# Designing an antibody Fv against a Bacteroidota DUF3127 domain-containing protein

The binder covers a patch of this target made of a short helical stretch, its flanking loops and neighbouring strands, where charged side chains mix with small nonpolar ones. All structures and effects on binding described here come from prediction, not from laboratory tests.

Target: MEIEGSVKLIFETQTFNSGFQKREFVITTKEQYPQDIKFELVKDRIDLVDAYNPGDDLKVHFNIRGNEYNGKYFVNLQAWRIEAIAPQAAEPVDFGSAGLPEEPPMADDGAEDDLPF

Starting Fv: VH: EVQLQESGPSLVKPSQTLSLTCSVTGDSVSSGLWSWIRKFPGNKLEYMGYINSLGDTNYHPSLKSRISITRDTSKNQYYLQLNSVTTEDTATYYCASRKKGVWGAGTTVTVSS VL: DIVLTQSPATLSVTPGDSVSLSCRASQSVSNYLHWYQQKSHESPRLLIKYASTLESGIPSRFSGSGSGTDFTLSINSVETEDFGMYFCQQWHNGLATFGGGTKLEIK

Modelled complex:
């Protein structure tokens, strides 16, 4: 799944007891009724947001991840790719779709232990 | 400790391709954001682009038609290729880690007949 | 495109002086402004990140301030090792830009 928006907030990287790392960020969508949407980056993907600051326009590729804990259901949006939205649109964009795009990570790492603390 | 070292030719003829290597020690090129920056005569710095942990790249718009940044994770290296160079590409070229704020020592490339 | 304008272009001082270097952005960058030092024949070194956060291992005589469009790097009591070039840098839409630099030189 993918969505476009402007960066609102980037949180610091969190490191948990197991060594698991997570980094959260928020975008504001550019629809008639803008939405503030939180995404998480995990493990070796926590650095993907390093090229961006609040106010930057980007496209987020993500998976919807659902959990159950003690009869409560939780939904997280796990980002796996971030792209800059090119402000210089005067030149034709050649994606080089013959380039080798990485296959989306369909499964999470399965490395999320109990709730992080 | 992260260290970066640029290598490649010091002289390239106009219209040829400039190819540089960045060798990285103390960190893996498979994680983080790895950049090429150049400094022109007169001390002007230009950010050329990066390669990230997924192997995705982002380039300065003025270079987009002739730049390529690639990596070899087994050698822990990443590369700059700049096609169709002119004398205006004469500069000192740096590789750098964004996360660590560490730059290589730089390599000076002259584009001349 | 964000333009970073540094002033003065050259600053001549005696060791022990305190100085301020200016960086002005063409549009707001909030606090996402970084400072680098480059001495002769050396690679750039990160001094200050996020306008005011001192990088580990950098002497406390360096400090940064500002937000939005106006930023200042201050050196309290310049030492002989501080002479060189100083650049501000910011990230916008996945790309970095640099200021033109301020040369700090001995009077």
């Amino acid at each position: 799944m993918e969505i476009e928006g402007s960066v609102k907030l980037i949180f610091e990287t969190q490191t948990f007891n197991s060594g698991f790392q997570k980094r959260e960020f928020v975008i504001t969508t550019k629809e008639q009724y803008p939405q503030d949407i939180k995404f998480e980056l995990v493990k070796d993907r926590i650095d993907l947001v390093d090229a961006y600051n609040p106010g930057d326009d980007l496209k987020v590729h993500f998976n919807i991840r659902g959990n159950e804990y003690n009869g409560k259901y939780f939904v997280n949006l796990q980002a796996w790719r971030i792209e800059a939205i090119a402000p210089q649109a005067a030149e034709p964009v050649d994606f080089g779709s013959a380039g080798l795009p990485e296959e989306p990570p369909m499964a999470d790492d399965g490395a999320e232990d109990d709730l992080p603390f | 400790e992260v260290q970066l070292q640029e290598s490649g030719p010091s002289l390239v003829k106009p219209s040829q391709t400039l190819s540089l290597t960045c060798s990285v020690t103390g960190d893996s090129v498979s994680s983080g954001l790895w950049s090429w920056i150049r400094k022109f005569p007169g001390n002007k710095l230009e950010y050329m682009g990066y390669i990230n942990s997924l192997g995705d790249t982002n380039y300065h718009p003025s270079l987009k038609s002739r730049i390529s940044i690639t990596r070899d994770t087994s050698k822990n290296q990443y590369y700059l290729q700049l096609n169709s160079v002119t004398t205006e590409d004469t500069a000192t070229y740096y590789c750098a880690s964004r996360k660590k704020g560490v730059w290589g020592a730089g390599t000076t490339v002259t584009v001349s007949s | 495109d964000i333009v970073l304008t540094q002033s003065p272009a050259t600053l001549s001082v005696t060791p022990g002086d305190s100085v301020s270097l200016s960086c002005r952005a063409s549009q707001s960058v909030s606090n996402y402004l970084h400072w680098y030092q480059q001495k002769s024949h050396e690679s750039p070194r990160l001094l200050i990140k996020y306008a005011s956060t001192l990088e580990s291992g950098i002497p406390s005589r360096f400090s940064g301030s500002g937000s939005g469009t106006d930023f200042t790097l201050s050196i309290n009591s310049v030492e002989t090792e501080d002479f060189g070039m100083y650049f501000c840098q910011q990230w916008h839409n996945g790309l970095a830009t640099f200021g033109g630099g301020t040369k700090l030189e001995i009077k």

Binder residues are marked HC (heavy chain) or LC (light chain), and unmarked residues are the target's. Numbering runs sequentially along each chain rather than following an antibody scheme. Each design is built from and compared with the current lead, initially the starting Fv.

## Design 1

Q: How does leucine in place of HC Asn52 fare against the current lead?

A: It is predicted to fare about equally, and is not kept. Either side chain rests against Leu48 from CDR-H2. The pose shifts, gaining contacts with Asp44, Glu91 and Val93 but losing others, including HC Asp56's salt bridge to Arg81. These changes may cancel out.

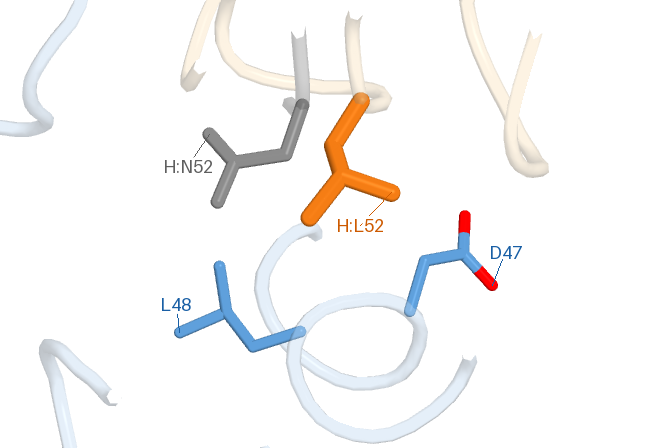
Leucine (orange) in place of HC Asn52 (gray), with the target's Asp47 and Leu48 in blue. Dashes in these pictures mark polar contacts in a single prediction; the text counts only contacts that most of the models share.

## Design 2

Q: What is the expected effect of tyrosine in place of LC His92?

A: It is expected to diminish binding greatly. The CDR-L3 histidine hydrogen-bonds to Asp56, whereas the variant has no reliable placement. The longer tyrosine may be unable to reproduce that geometry.

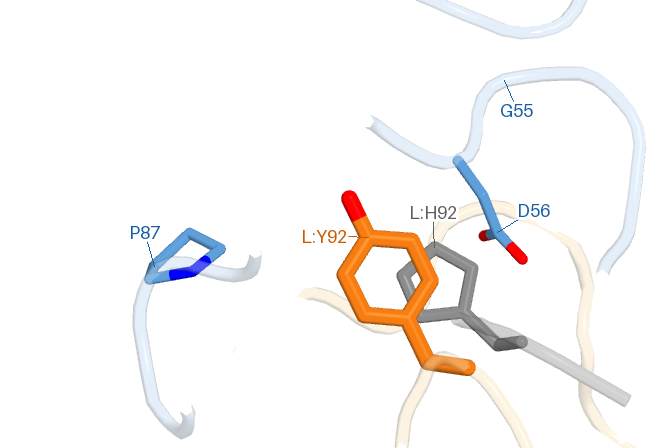
Tyrosine in place of LC His92, with Gly55, Asp56 and Pro87.

## Design 3

Q: What would methionine in place of LC Gly94 do to binding strength?

A: Probably weaken it severely. The glycine forms a backbone-to-backbone hydrogen bond with Ala51, and with methionine the docking becomes uncertain. So close an approach may leave little room for a side chain.

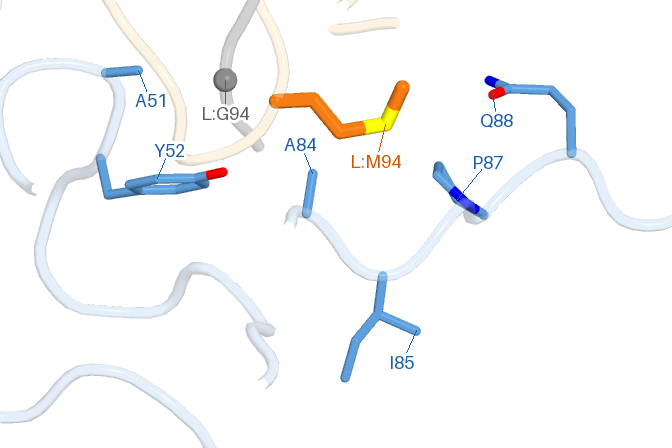
Methionine in place of LC Gly94, laid onto the earlier pose, with Ala51, Tyr52 and Ala84.

## Design 4

Q: Is isoleucine in place of LC Asn93 favourable for binding?

A: It is predicted to be strongly unfavourable. The asparagine lies against Asp56, hydrogen-bonding to it through its own backbone, and also bonds to the backbone of Asp57. No dependable pose emerges with isoleucine, whose branching next to the main chain may suit this loop poorly.

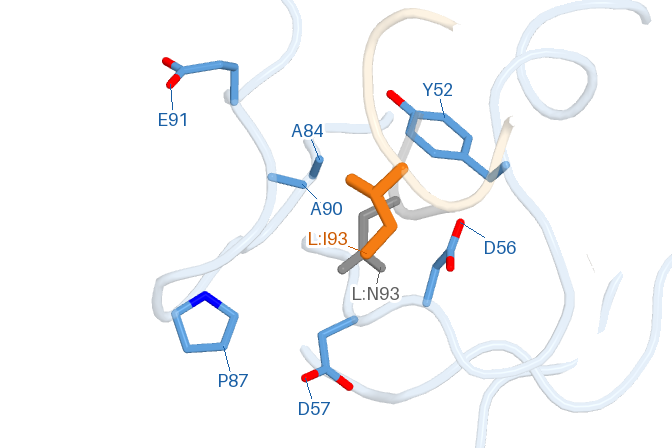
Isoleucine in place of LC Asn93, with Asp56, Asp57 and Ala84.

## Design 5

Q: True or false: arginine in place of LC Asn93 would boost affinity.

A: False; predicted affinity goes down. A positive charge seems a natural partner for Asp56 and Asp57, but asparagine's hydrogen bonds give way to an unsettled pose. Charge matching alone appears insufficient.

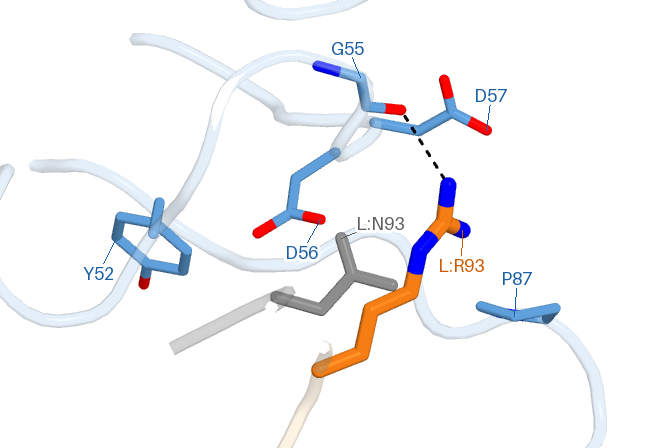
Arginine in place of LC Asn93, with Asp56 and Asp57.

## Design 6

Q: How do glutamate in place of HC Lys100 and leucine in place of LC Asn93 fare together?

A: They are predicted to fare better, and this becomes the current lead. Leucine keeps the backbone bond and side-chain contact with Asp56, giving up the Asp57 bond but reaching the nonpolar Ala84. HC position 100 has no lasting target contact before or after.

The pose shifts: HC Leu33 meets Asp50, and HC Leu54 and HC Asp56 meet Pro101, while HC Leu54 leaves Arg81 and HC Lys99 loses its salt bridge to Asp47. Neither swap can be credited alone.

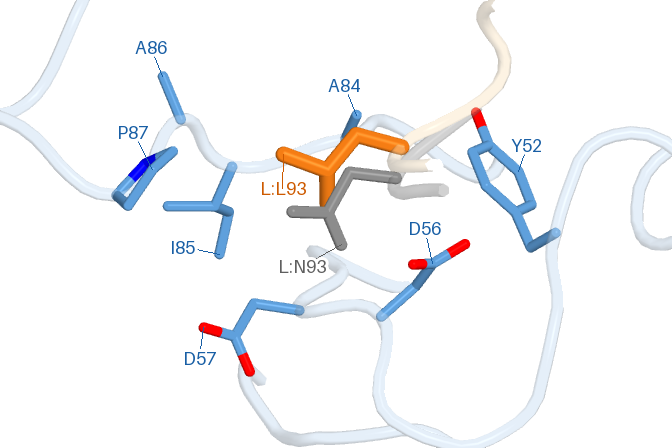
Leucine in place of LC Asn93, with Asp56, Asp57 and Ala84.

## Design 7

Q: What is the expected effect of asparagine in place of LC Trp91 with aspartate in place of LC Gly94?

A: They are expected to diminish binding sharply. The original residues make backbone hydrogen bonds to Asn53 and Ala51 respectively, and the variant cannot be placed with confidence. Losing the ring, crowding the glycine site, or both could be responsible.

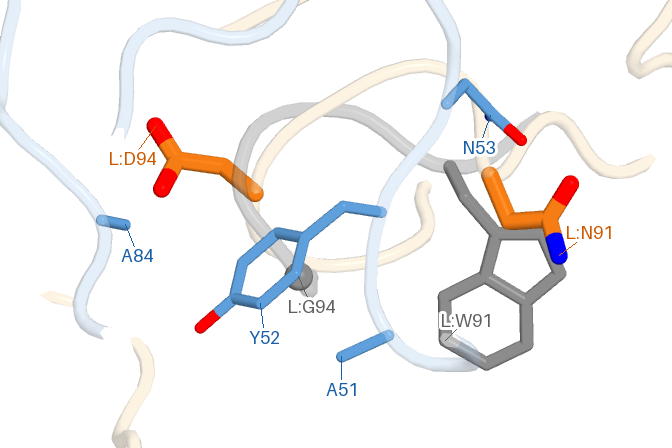
Asparagine and aspartate in place of LC Trp91 and LC Gly94, laid onto the earlier pose, with Ala51 and Asn53.

## Design 8

Q: What would tyrosine in place of LC Trp91 do to binding strength?

A: Probably strengthen it, so this becomes the current lead. The backbone bond to Asn53 survives, while HC Arg98 loses its bond to the backbone of Asp50. The smaller ring may fit more comfortably, but the contacts do not explain the gain.

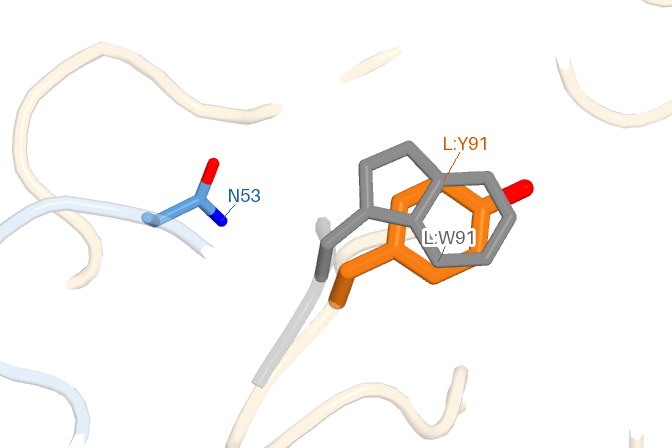
Tyrosine in place of LC Trp91, with Asn53.

## Design 9

Q: Is asparagine in place of HC Asp56, with serine in place of HC Thr57, favourable?

A: The pair is predicted to be highly unfavourable. The aspartate forms a salt bridge with Arg81, and the threonine touches Gly96 and bonds to its backbone. The variant has no trustworthy pose. Neutralising the aspartate is a plausible cause, though the lost threonine methyl may also matter.

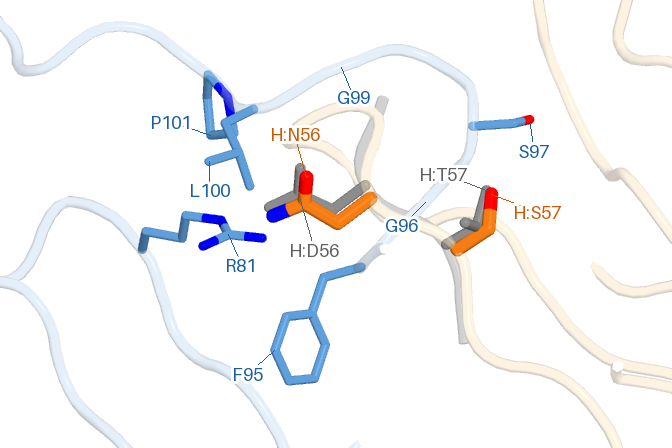
Asparagine and serine in place of HC Asp56 and HC Thr57, laid onto the earlier pose, with Arg81 and Gly96.

## Design 10

Q: True or false: arginine in place of LC Leu93 would boost affinity.

A: False; computed affinity falls. Arginine retains the Asp56 contacts and forms a salt bridge with Asp57, but loses leucine's contact with Ala86. An exposed ion pair, competing with water, may be worth less than leucine's nonpolar fit.

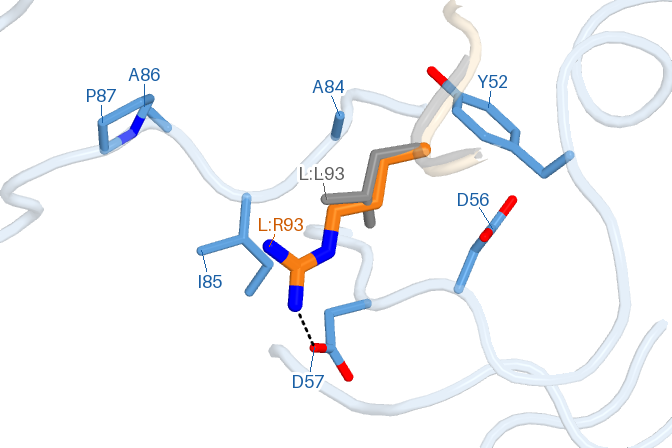
Arginine in place of LC Leu93, with Asp56, Asp57 and Ala86.

## Design 11

Q: How does phenylalanine in place of HC Gly55 fare?

A: It is predicted to fare worse. Glycine only grazes Ala98, phenylalanine only grazes Gly99, and LC Leu93 loses touch with Asp57. The ring gains little, and CDR-H2 may need glycine's flexibility.

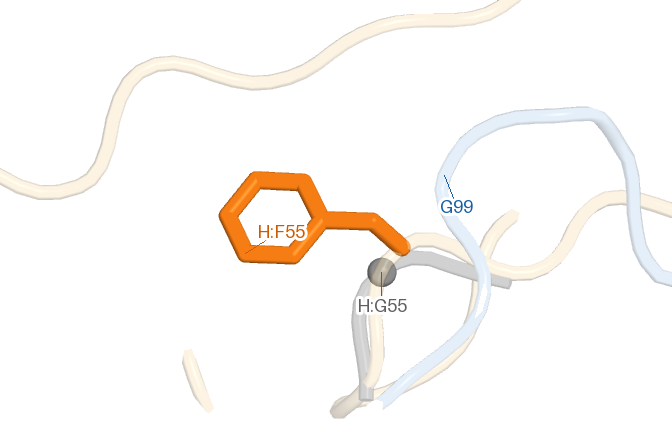
Phenylalanine in place of HC Gly55, with Gly99.

## Design 12

Q: What is the expected effect of lysine in place of HC Gly32?

A: It is expected to diminish binding. The CDR-H1 glycine's backbone bond to Asp47 dwindles to a glancing contact. HC Ser53 also loses its bond to Asp47, and LC Leu93 leaves Asp57. HC Lys99 gains a salt bridge with Asp50 but nears the like-charged Arg23. The added bulk probably disturbs the fit around Asp47.

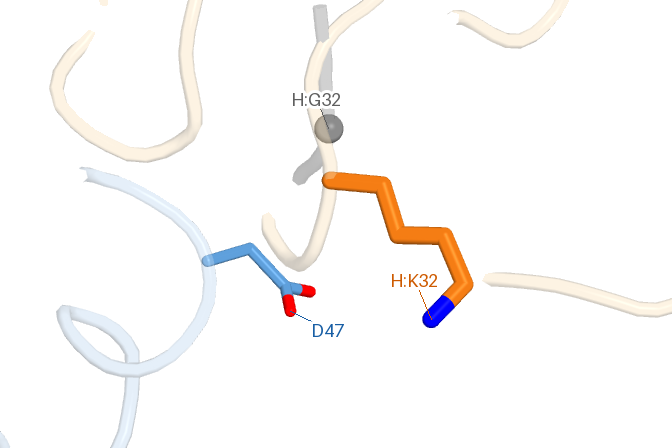
Lysine in place of HC Gly32, with Asp47.

## Design 13

Q: What would isoleucine in place of HC Leu54 do to binding strength?

A: Probably strengthen it, making this the current lead. Isoleucine keeps leucine's contacts with Arg45, Leu48 and Arg81 and adds Pro101. HC Asn52 settles against Leu48, although HC Ser53 loses its bond to Asp47. The different branching seems to suit a site lined by leucine, proline and the arginines' hydrocarbon stems.

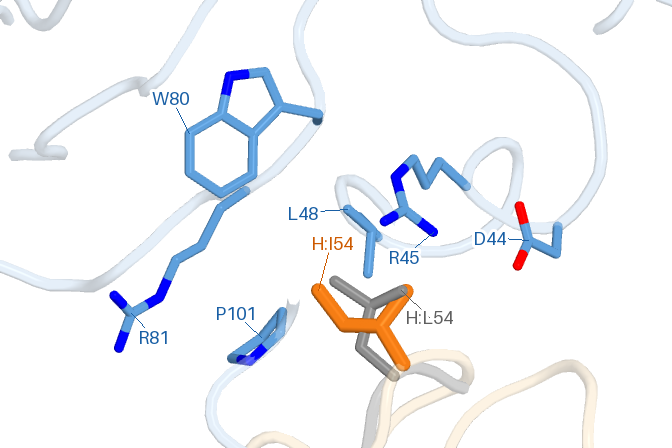
Isoleucine in place of HC Leu54, with Arg45, Leu48, Arg81 and Pro101.

## Design 14

Q: Is lysine in place of LC Leu93 favourable?

A: It is predicted to be unfavourable. The backbone bond to Asp56 remains, but leucine's snug contacts with Asp56, Asp57 and Ala84 disappear. As with arginine, a long positive side chain seems a poor substitute.

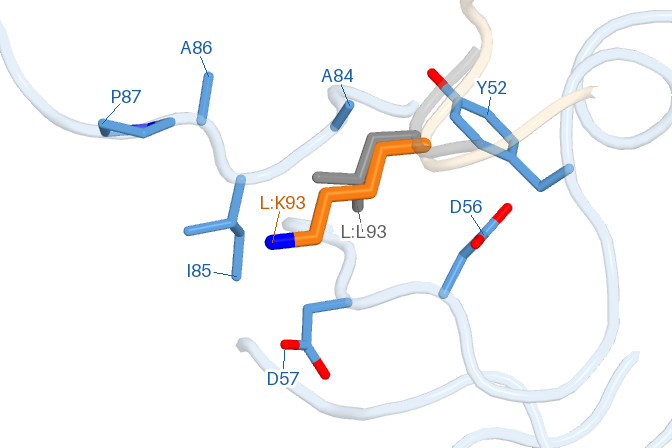
Lysine in place of LC Leu93, with Asp56, Asp57 and Ala84.

## Design 15

Q: True or false: alanine in place of HC Ser31, with threonine in place of HC Arg98, would boost affinity.

A: False; predicted affinity drops steeply. HC position 31 just brushes Asp47 either way. The CDR-H3 arginine lies against Ala51 and bonds to its backbone, whereas threonine holds no stable contact. LC Gly94 gains a backbone bond to Ala51, apparently without compensating. Losing arginine is the likelier cause, though it is not isolated.

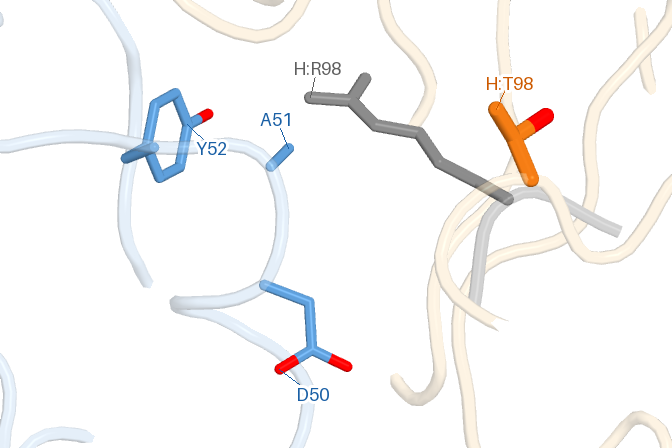
Threonine in place of HC Arg98, with Asp50, Ala51 and Tyr52.

## Design 16

Q: How do arginine in place of HC Tyr50 and glutamate in place of HC Asp56 fare together?

A: They are predicted to fare far worse. The tyrosine covers Ala51 and hydrogen-bonds to Tyr52, while the aspartate pairs with Arg81 and touches Pro101. The variant's placement is uncertain. Glutamate preserves the charge, so its extra length or the loss of the ring may be responsible.

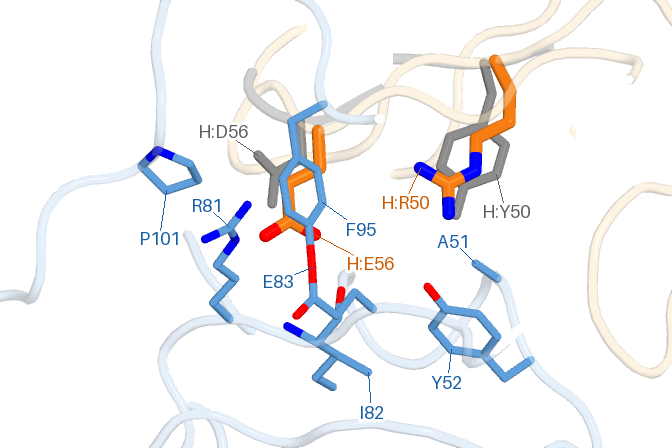
Arginine and glutamate in place of HC Tyr50 and HC Asp56, laid onto the earlier pose, with Ala51, Tyr52 and Arg81.

## Design 17

Q: What is the expected effect of leucine in place of HC Ile54 with serine in place of HC Arg98?

A: They are expected to diminish binding greatly. Leucine keeps Leu48 and Arg81 but loses Arg45 and Pro101. Serine loses arginine's hold on Ala51, although LC Gly94 again bonds there. Leucine alone differed more modestly from isoleucine in design 13, suggesting that arginine's reach matters too.

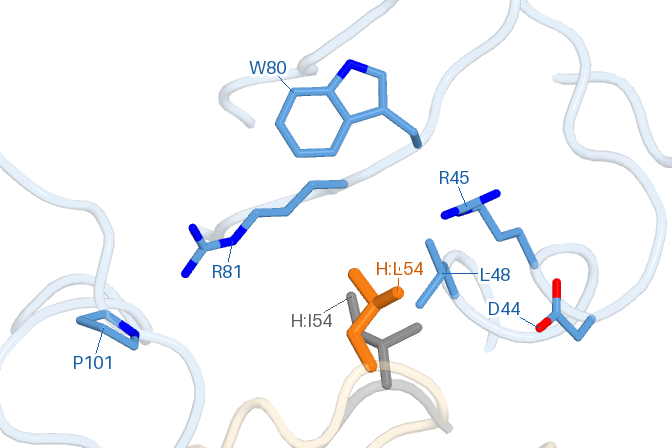
Leucine in place of HC Ile54, with Arg45, Leu48, Arg81 and Pro101.

## Design 18

Q: What would phenylalanine in place of HC Tyr59, with serine in place of LC Gly94, do to binding strength?

A: Probably weaken it. HC position 59 makes no persistent target contact either way. Serine presses against Ala51 and Tyr52, which glycine only skims, and LC Leu93 gains Pro87, but HC Tyr50 loses both Ala51 and Tyr52. Even a small side chain may displace that tyrosine, though the swaps are not separated.

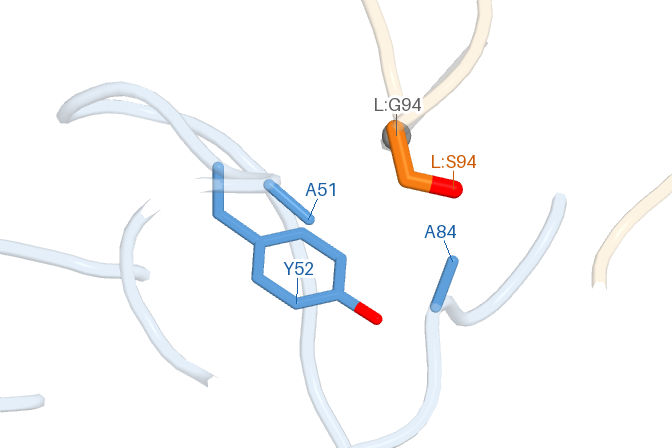
Serine in place of LC Gly94, with Ala51, Tyr52 and Ala84.

## What this target wants

The best is design 13, which carries HC Ile54, HC Glu100, LC Tyr91 and LC Leu93. It has a confidently modelled interface and is predicted to bind far better than the starting Fv.

Final Fv: VH: EVQLQESGPSLVKPSQTLSLTCSVTGDSVSSGLWSWIRKFPGNKLEYMGYINSIGDTNYHPSLKSRISITRDTSKNQYYLQLNSVTTEDTATYYCASRKEGVWGAGTTVTVSS VL: DIVLTQSPATLSVTPGDSVSLSCRASQSVSNYLHWYQQKSHESPRLLIKYASTLESGIPSRFSGSGSGTDFTLSINSVETEDFGMYFCQQYHLGLATFGGGTKLEIK

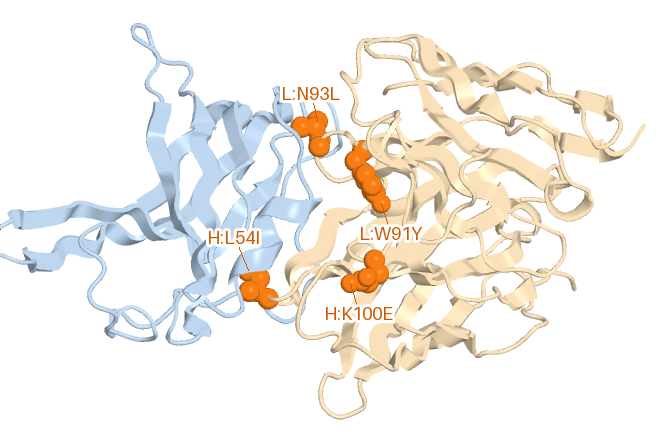
The final complex, with the target pale blue, the binder pale orange and the changed side chains as orange spheres.

The predictions favour a close fit along the target from Asp44 to Asp57, supported by Arg81, Ala84 and Pro101. On the heavy chain, they favour isoleucine at 54 against Arg45, Leu48, Arg81 and Pro101. They also support keeping aspartate at 56 for Arg81, and tyrosine at 50 and arginine at 98 around Ala51, although these three are changed only in paired swaps.

On the light chain, they favour tyrosine at 91 beside Asn53, histidine over tyrosine at 92, and leucine at 93 against Asp56, Asp57 and Ala84. They disfavour isoleucine, arginine or lysine at LC 93, and added bulk at HC Gly32, HC Gly55 or LC Gly94. Despite the target's aspartates, shape and backbone hydrogen bonds appear to count for more than added positive charge.